Client: The target is a CpXC domain-containing protein from a Bacillota bacterium: MSTCITKEISCPECGAVNRVDLWPGMDRREKPLLRKKVLEESLFYWVCPHCGYRALMEYPCVYHDRDLGFLLCLLPEGTGDVPERLPPLPEKLRLRLVTTPAQMKEKVLLFESGYDDVAMELVKYSLTQLVVEKWHIPSATAYFTKADEKEIEFAFFRPGQTRPVLQRTRMKAYRQAREILKLLHYHDGKGFVAVDMALAAELFEQFRHLEQEDE

The starting binder is a nanobody, numbered sequentially along its chain: QVQLQESGGGLVQAGDSLRLSCAASGRDYRVILMGWFRQAPGKEREFVAASKGNGNDLDSVKGRFTISRNNAKNTVYLQMNSLKPEDTAVYYCVALMVPRGGPPHFLLGGLYWGQGTQVTVSS

The predicted pose of the binder on its target:
Amino acid sequence: MSTCITKEISCPECGAVNRVDLWPGMDRREKPLLRKKVLEESLFYWVCPHCGYRALMEYPCVYHDRDLGFLLCLLPEGTGDVPERLPPLPEKLRLRLVTTPAQMKEKVLLFESGYDDVAMELVKYSLTQLVVEKWHIPSATAYFTKADEKEIEFAFFRPGQTRPVLQRTRMKAYRQAREILKLLHYHDGKGFVAVDMALAAELFEQFRHLEQEDE
Amino acid sequence: QVQLQESGGGLVQAGDSLRLSCAASGRDYRVILMGWFRQAPGKEREFVAASKGNGNDLDSVKGRFTISRNNAKNTVYLQMNSLKPEDTAVYYCVALMVPRGGPPHFLLGGLYWGQGTQVTVSS
């Protein structure tokens, strides 16, 4: 079920008043053009038609893919909590919480490619540990971009940088991550689950705790 | 350099018990997670049990299989009771091993599998 609301806004550069369409609910089957905007990262950008000023306008929304069986909830920081009431949903629906448009895009790419996002996040986390060590930085942000039978590609950003550096790893790492999730007896929590590097770090923390006990 | 050695498989009759063992060795590595998978003919490999070494053991065969671990020897055991013909499979030991003193960033390259041990349960 797709929903649209129209709001008036004033351009901060030129003062012109414009009407903007927002999409709190997106259904890929009903509105396939919205999928294109999600993947282009243009859905949340407004361009003033009078002066060309560009602004990022993030807002809470949901993206539903009925065919692949997933529902993404985008909840930008500081905009509230996950909705308490949900419409009746299929039992085998993957529910994911994301906080940025880039994360929403990543989930769409992952699920459309047929990958398990939890397993891929373990791969991303492991590769990130190597990258931050190599670059001598405290952290990095990374996004899955694509994969084939041999390799997985991630875009990595240094702190404060907007230009990515591509890093690749073997698809074998993803297959091993799937087996590791079985060893961990991982199952999704109830409701919307944030599958990000914090979750991956929690899963790896179990191993660090065991290491300390082995003295 | 890293080795896992399973033992204890064999041919038994339904209702019998078996104990599998798997010892992990590797200089400069720590074993932090050990477990068992099995693969029956014509089927996909499936999870059996895992031991985290802290008493939080996981088991997919309700009440019949018990996993235990000797951390000093880096050895995991699978006690299989009340065996049934459907338990017939090759049983594989798996271990997650990381370099000593390092972070777990080798995790995905540090998952090691044994050669497998056959368990056959006749009716």

Consultant: All structures and binding effects here come from a prediction model, not from laboratory tests.

Client: Do I to K at position 32, L to H at 96 and L to V at 107 together reduce the binder's affinity?

Consultant: Yes, predicted affinity falls, with no reliable pose. The binder's I32 in CDR1 and L96 in CDR3 both rest against target F207, while its L107 only grazes the target. Polar replacements may suit that aromatic ring poorly, but no single mutation can be blamed.

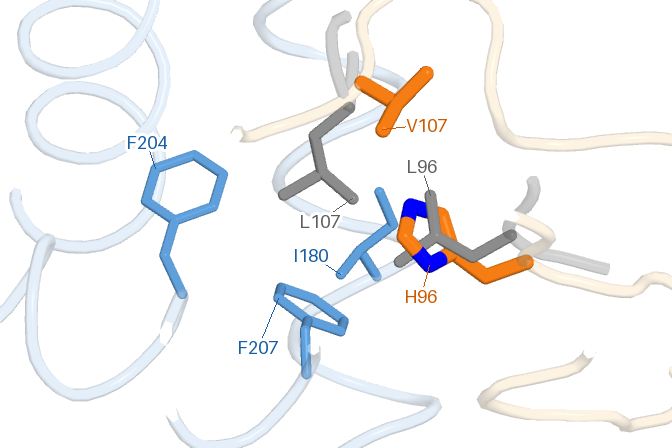
L to V at 107 and L to H at 96 near target I180, F204 and F207, with old side chains gray, new ones orange and target residues blue. Each close-up shows one of several predicted models, with close polar atoms joined by dashes; the description keeps to bonds found in a majority of the models.

Client: Is the design with G to R at position 53 worse at binding than the parent sequence?

Consultant: No, they are predicted to be comparable. This CDR2 glycine has no steady contact. Arginine reaches target E213 without evident benefit, so the glycine stays.

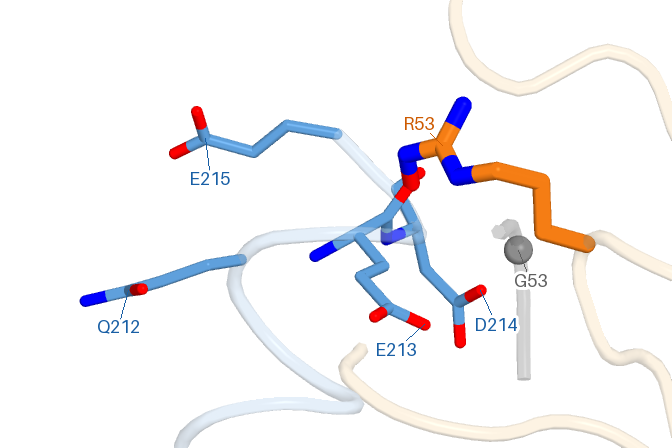
G to R at 53 near target E213, D214 and E215, with the old binder laid onto the new pose.

Client: How would binding shift with L to S at position 111?

Consultant: It would likely weaken. This CDR3 leucine packs against target I180, and with serine the pose becomes uncertain. A small polar side chain probably cannot replace that hydrophobic contact.

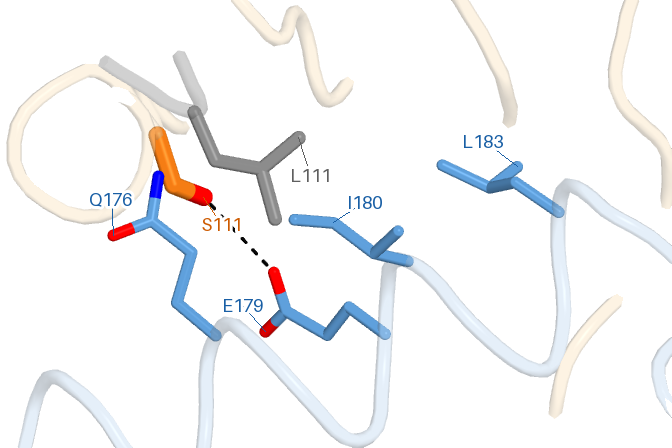
L to S at 111 beside target Q176, E179, I180 and L183.

Client: Were the binder to carry P to A at position 99 and L to P at 111, how would it fare?

Consultant: Likely worse than the parent sequence, with no dependable pose. In CDR3, P99 only brushes target E211, so I suspect the loss of L111 against target I180, though the mutations are not separated.

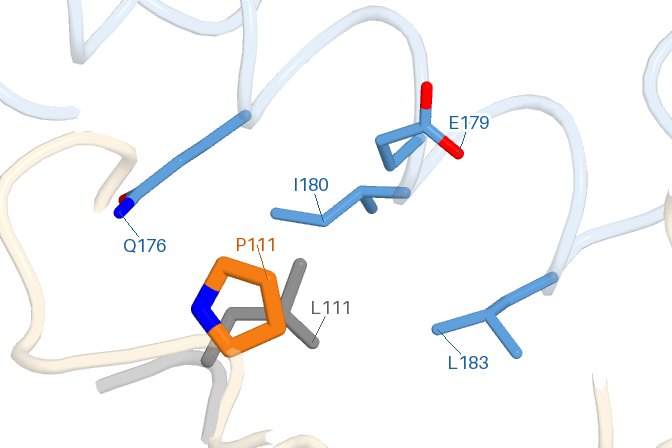
L to P at 111 near target Q176, E179, I180 and L183, with the variant laid onto the earlier pose.

Client: Would you expect L to D at position 107 to destabilise the complex?

Consultant: Yes, it is likely destabilised, and the model cannot place the binder confidently. The leucine only grazes target S126, I180 and F204, but a charge may be costly in such largely nonpolar surroundings.

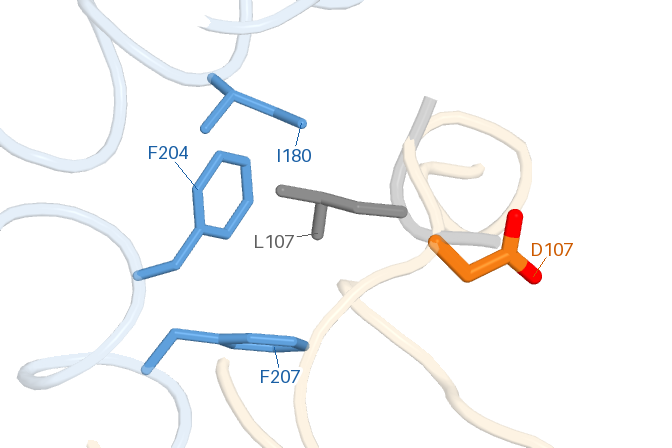
L to D at 107 near target I180, F204 and F207.

Client: Do L to A at position 58, H to N at 105 and G to I at 109 reduce affinity?

Consultant: Yes, the prediction is weaker, without a clear pose. In the parent sequence, CDR2's L58 lies against target H185, while CDR3's H105 meets target Q129 and L130 and its G109 skims target Q176. Lost packing or added bulk could be responsible.

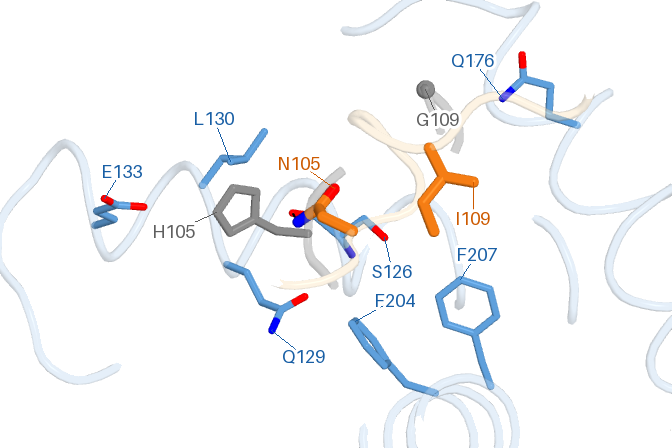
H to N at 105 and G to I at 109, with target residues including Q129, L130 and Q176.

Client: Is the design with I to Y at position 32 a worse binder?

Consultant: Yes, it is predicted to be worse, and its pose is unresolved. Isoleucine sits against target F207 and E211. Both lysine and tyrosine appear in weaker designs, suggesting that this spot prefers a compact nonpolar side chain.

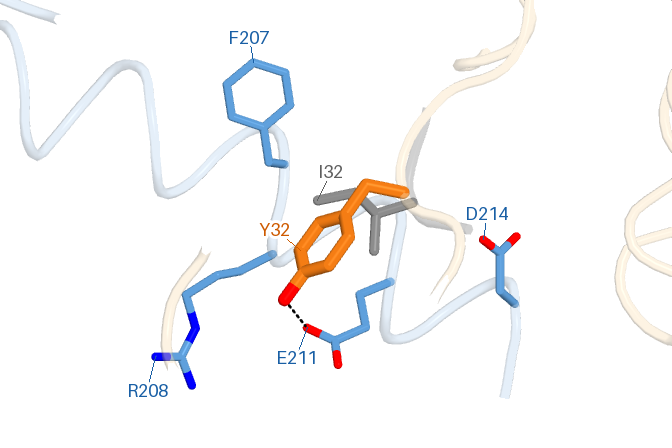
I to Y at 32 near target F207, R208, E211 and D214.

Client: How would binding respond to L to F at position 96?

Consultant: It would likely weaken, with no trustworthy pose. Phenylalanine is hydrophobic too, so the leucine's fit against target F207 probably depends on shape as well.

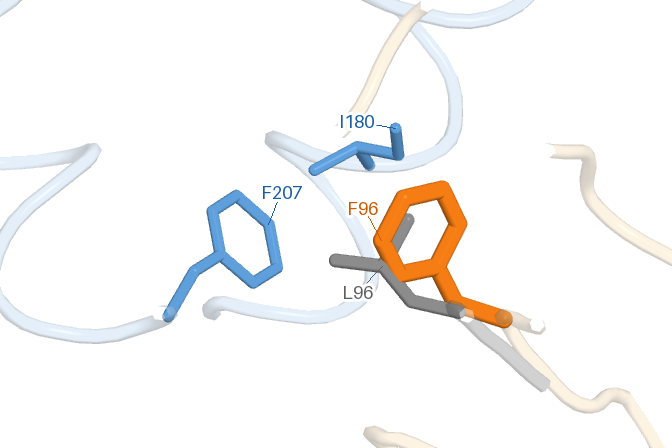
L to F at 96 beside target I180 and F207.

Client: How would a binder with L to I at position 33 and P to L at 104 fare?

Consultant: Likely better, and this becomes the parent sequence. In CDR1, residue 33 keeps target L183 and adds L210. In CDR3, residue 104 trades target F204 for F207 and R208. The binder's L108 picks up F204, while its V94 loses L183. Broader hydrophobic packing may explain the gain, but neither mutation can take sole credit.

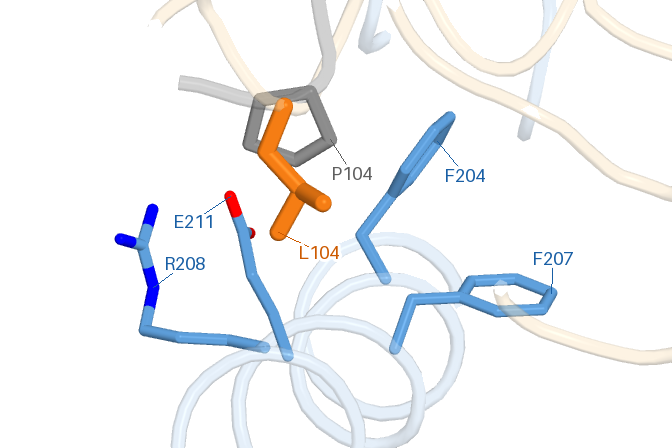
P to L at 104 near target F204, F207, R208 and E211.

Client: Would you expect P to R at position 103 to destabilise the complex?

Consultant: No, stability likely stays the same, and the mutation is not kept. Neither side chain holds a steady contact from this CDR3 position. Changes elsewhere may cancel out: the binder's F106 gains target L122 and A177, for instance, while its L107 loses target F207.

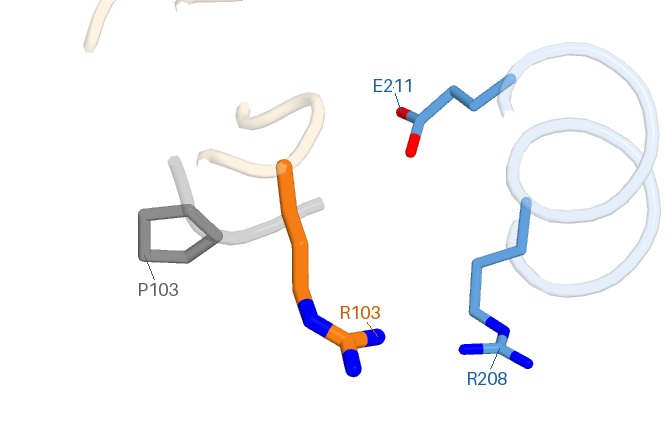
P to R at 103 near target R208 and E211.

Client: Does L to M at position 108 reduce affinity?

Consultant: No, it raises predicted affinity and is carried forward. This CDR3 leucine lies among target L122, V123, S126, A177 and F204, whereas methionine touches L130 in a shifted pose. The binder's F106 now reaches target L122, and its A50 and V94 meet target L183. The benefit probably comes from this reseating more than from methionine's own contact.

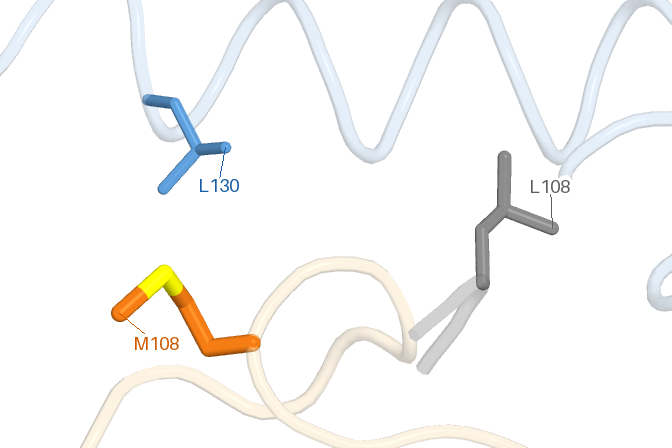
L to M at 108 beside target L130, with the old binder laid onto the new pose.

Client: Is the design with N to V at position 56 worse at binding?

Consultant: Yes, the model rates it worse. Neither residue makes a steady target contact from this CDR2 position, and the binder's I32 even gains target E211. The contacts do not explain the loss.

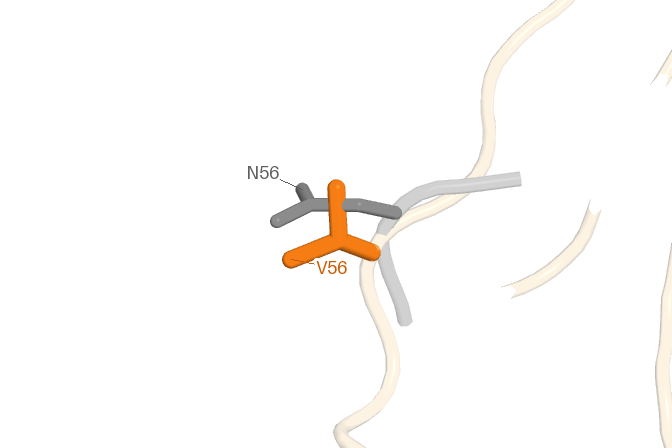
N to V at 56, with no target residue close enough to be drawn.

Client: How would binding shift with P to R at position 103, H to N at 105 and F to L at 106?

Consultant: It would probably strengthen, so all three CDR3 mutations join the parent sequence. H105 packs against target S126, Q129 and L130, whereas N105 hydrogen-bonds to the backbone of S126. L106 covers less than phenylalanine but retains target L122, A177 and F204, and its backbone hydrogen-bonds to S126 and Q176. The binder's L107 also gains target T169. The new bonds may outweigh placing the binder's R103 near the like charge of target R208, though individual contributions are unknown.

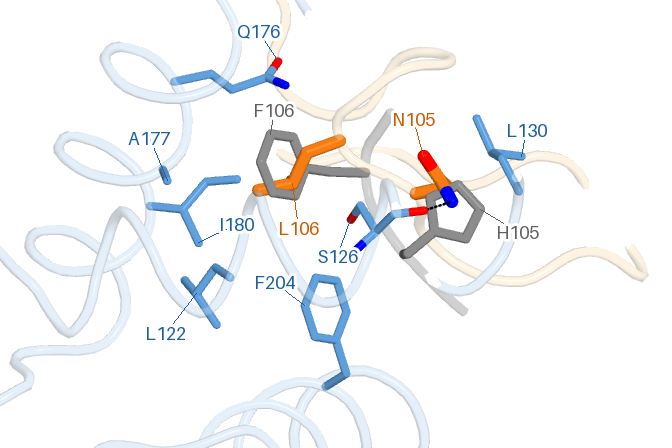
F to L at 106 and H to N at 105, with target residues including L122, S126, Q176, A177 and F204.

Client: Were the binder to carry G to F at position 110, how would it fare?

Consultant: Likely far worse than the parent sequence. This CDR3 glycine just skims target Q176, while phenylalanine packs against I180, F204 and F207. The binder's R103 even gains a salt bridge with target E133, but its L106 loses the backbone bond to target Q176. The loop may need glycine's small size or flexibility more than extra contacts.

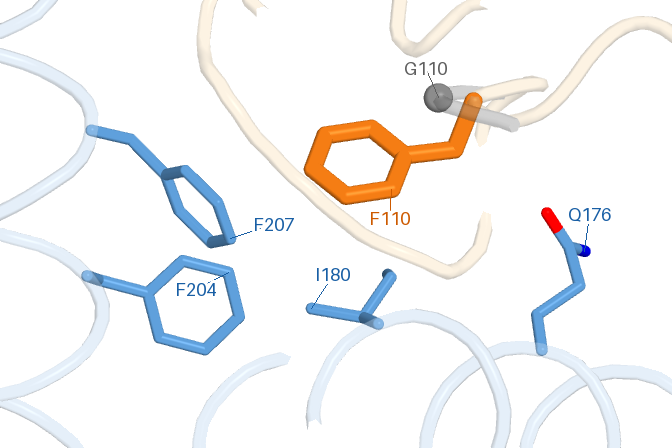
G to F at 110 near target Q176, I180, F204 and F207.

Client: Would you expect G to P at position 109 to destabilise the complex?

Consultant: No, predicted stability is about the same, so the glycine stays. Both residues only brush target Q176. The binder's L104 and M108 gain backbone bonds to target E211 and Q176 respectively, but its N105 loses hold of target S126, plausibly an even trade.

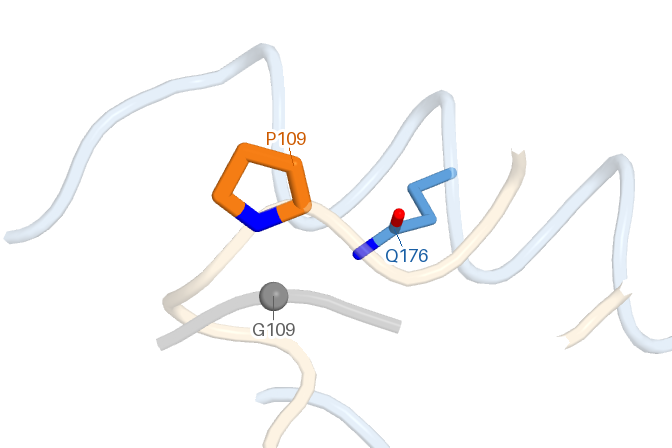
G to P at 109 beside target Q176.

Client: Does G to R at position 53 reduce affinity in the current parent sequence?

Consultant: No, here it raises predicted affinity and is kept. Glycine has no steady contact, and arginine only grazes target L210, E213, D214 and E215. The binder's N54 takes over target L210 from its I33 and K52, and its G101 gains a backbone bond to target E211. Attraction to the acidic tail may help, but the earlier neutral result suggests that this depends on the rest of the binder.

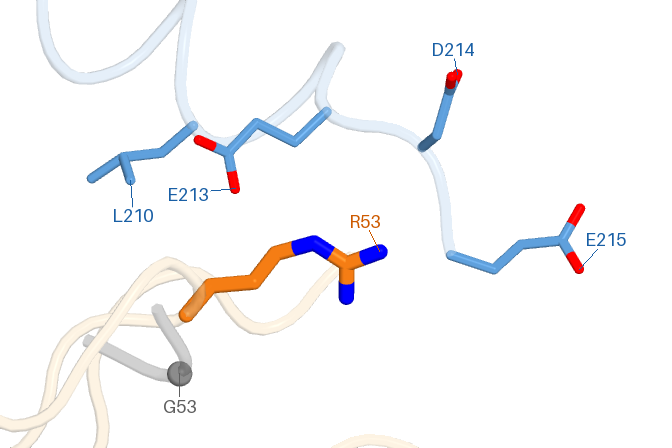
G to R at 53 near target L210, E213, D214 and E215.

Client: Is the design with N to Y at position 54 and L to V at 96 a worse binder?

Consultant: Yes, it is predicted to be worse. In CDR2, N54 rests on target L210, which tyrosine only brushes. Valine at 96 keeps target F207 but loses I180, and the binder's G101 and G109 lose backbone bonds to target E211 and Q176. Either mutation could be responsible.

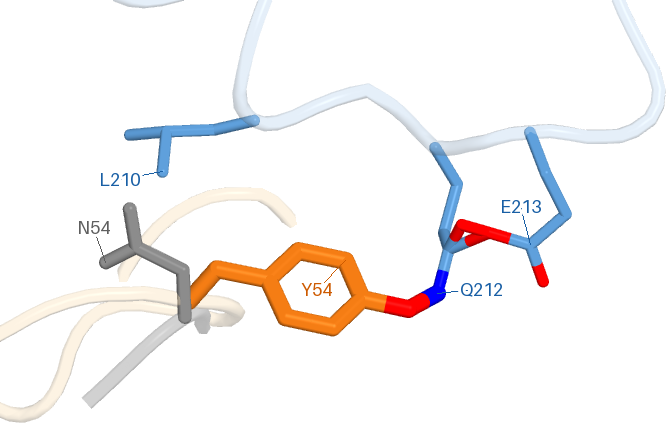
N to Y at 54 near target L210, Q212 and E213.

Client: Which design is best overall?

Consultant: The one with I33, R53, R103, L104, N105, L106 and M108. It is predicted to bind far better than the start, with a confidently modelled interface: QVQLQESGGGLVQAGDSLRLSCAASGRDYRVIIMGWFRQAPGKEREFVAASKRNGNDLDSVKGRFTISRNNAKNTVYLQMNSLKPEDTAVYYCVALMVPRGGRLNLLMGGLYWGQGTQVTVSS

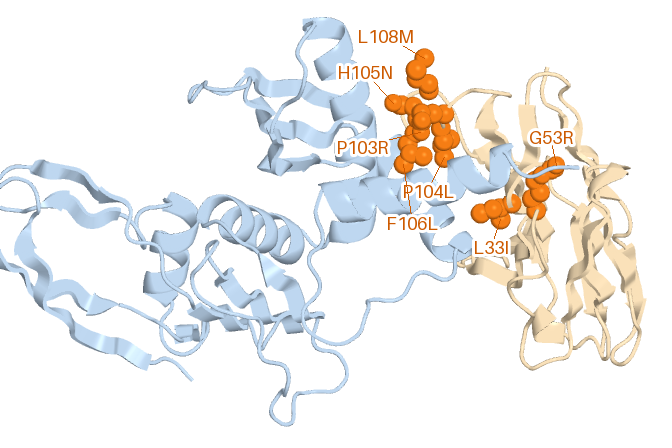
The whole final complex, with the target pale blue, the binder pale orange and side chains that differ from the start as orange spheres.

Client: What does this target want from a binder?

Consultant: The predictions favor aliphatic side chains against its helices. The binder's I32, L96 and L104 gather around target F207, its L106 covers target L122, A177 and F204, and its L111 meets target I180. Its I33 and framework F37 and F47 cover target L183, while L107 lies against target L127 and L130.

They also favor a CDR3 that can hydrogen-bond to target S126, Q176 and E211, with asparagine at 105 as part of the best combination. Methionine at 108 seems to help seat that loop, and arginine at 53 can help near the acidic tail.

They argue against aromatics at binder positions 32, 96 and especially 110, a negative charge at 107, giving up leucine at 111, and valine at 56.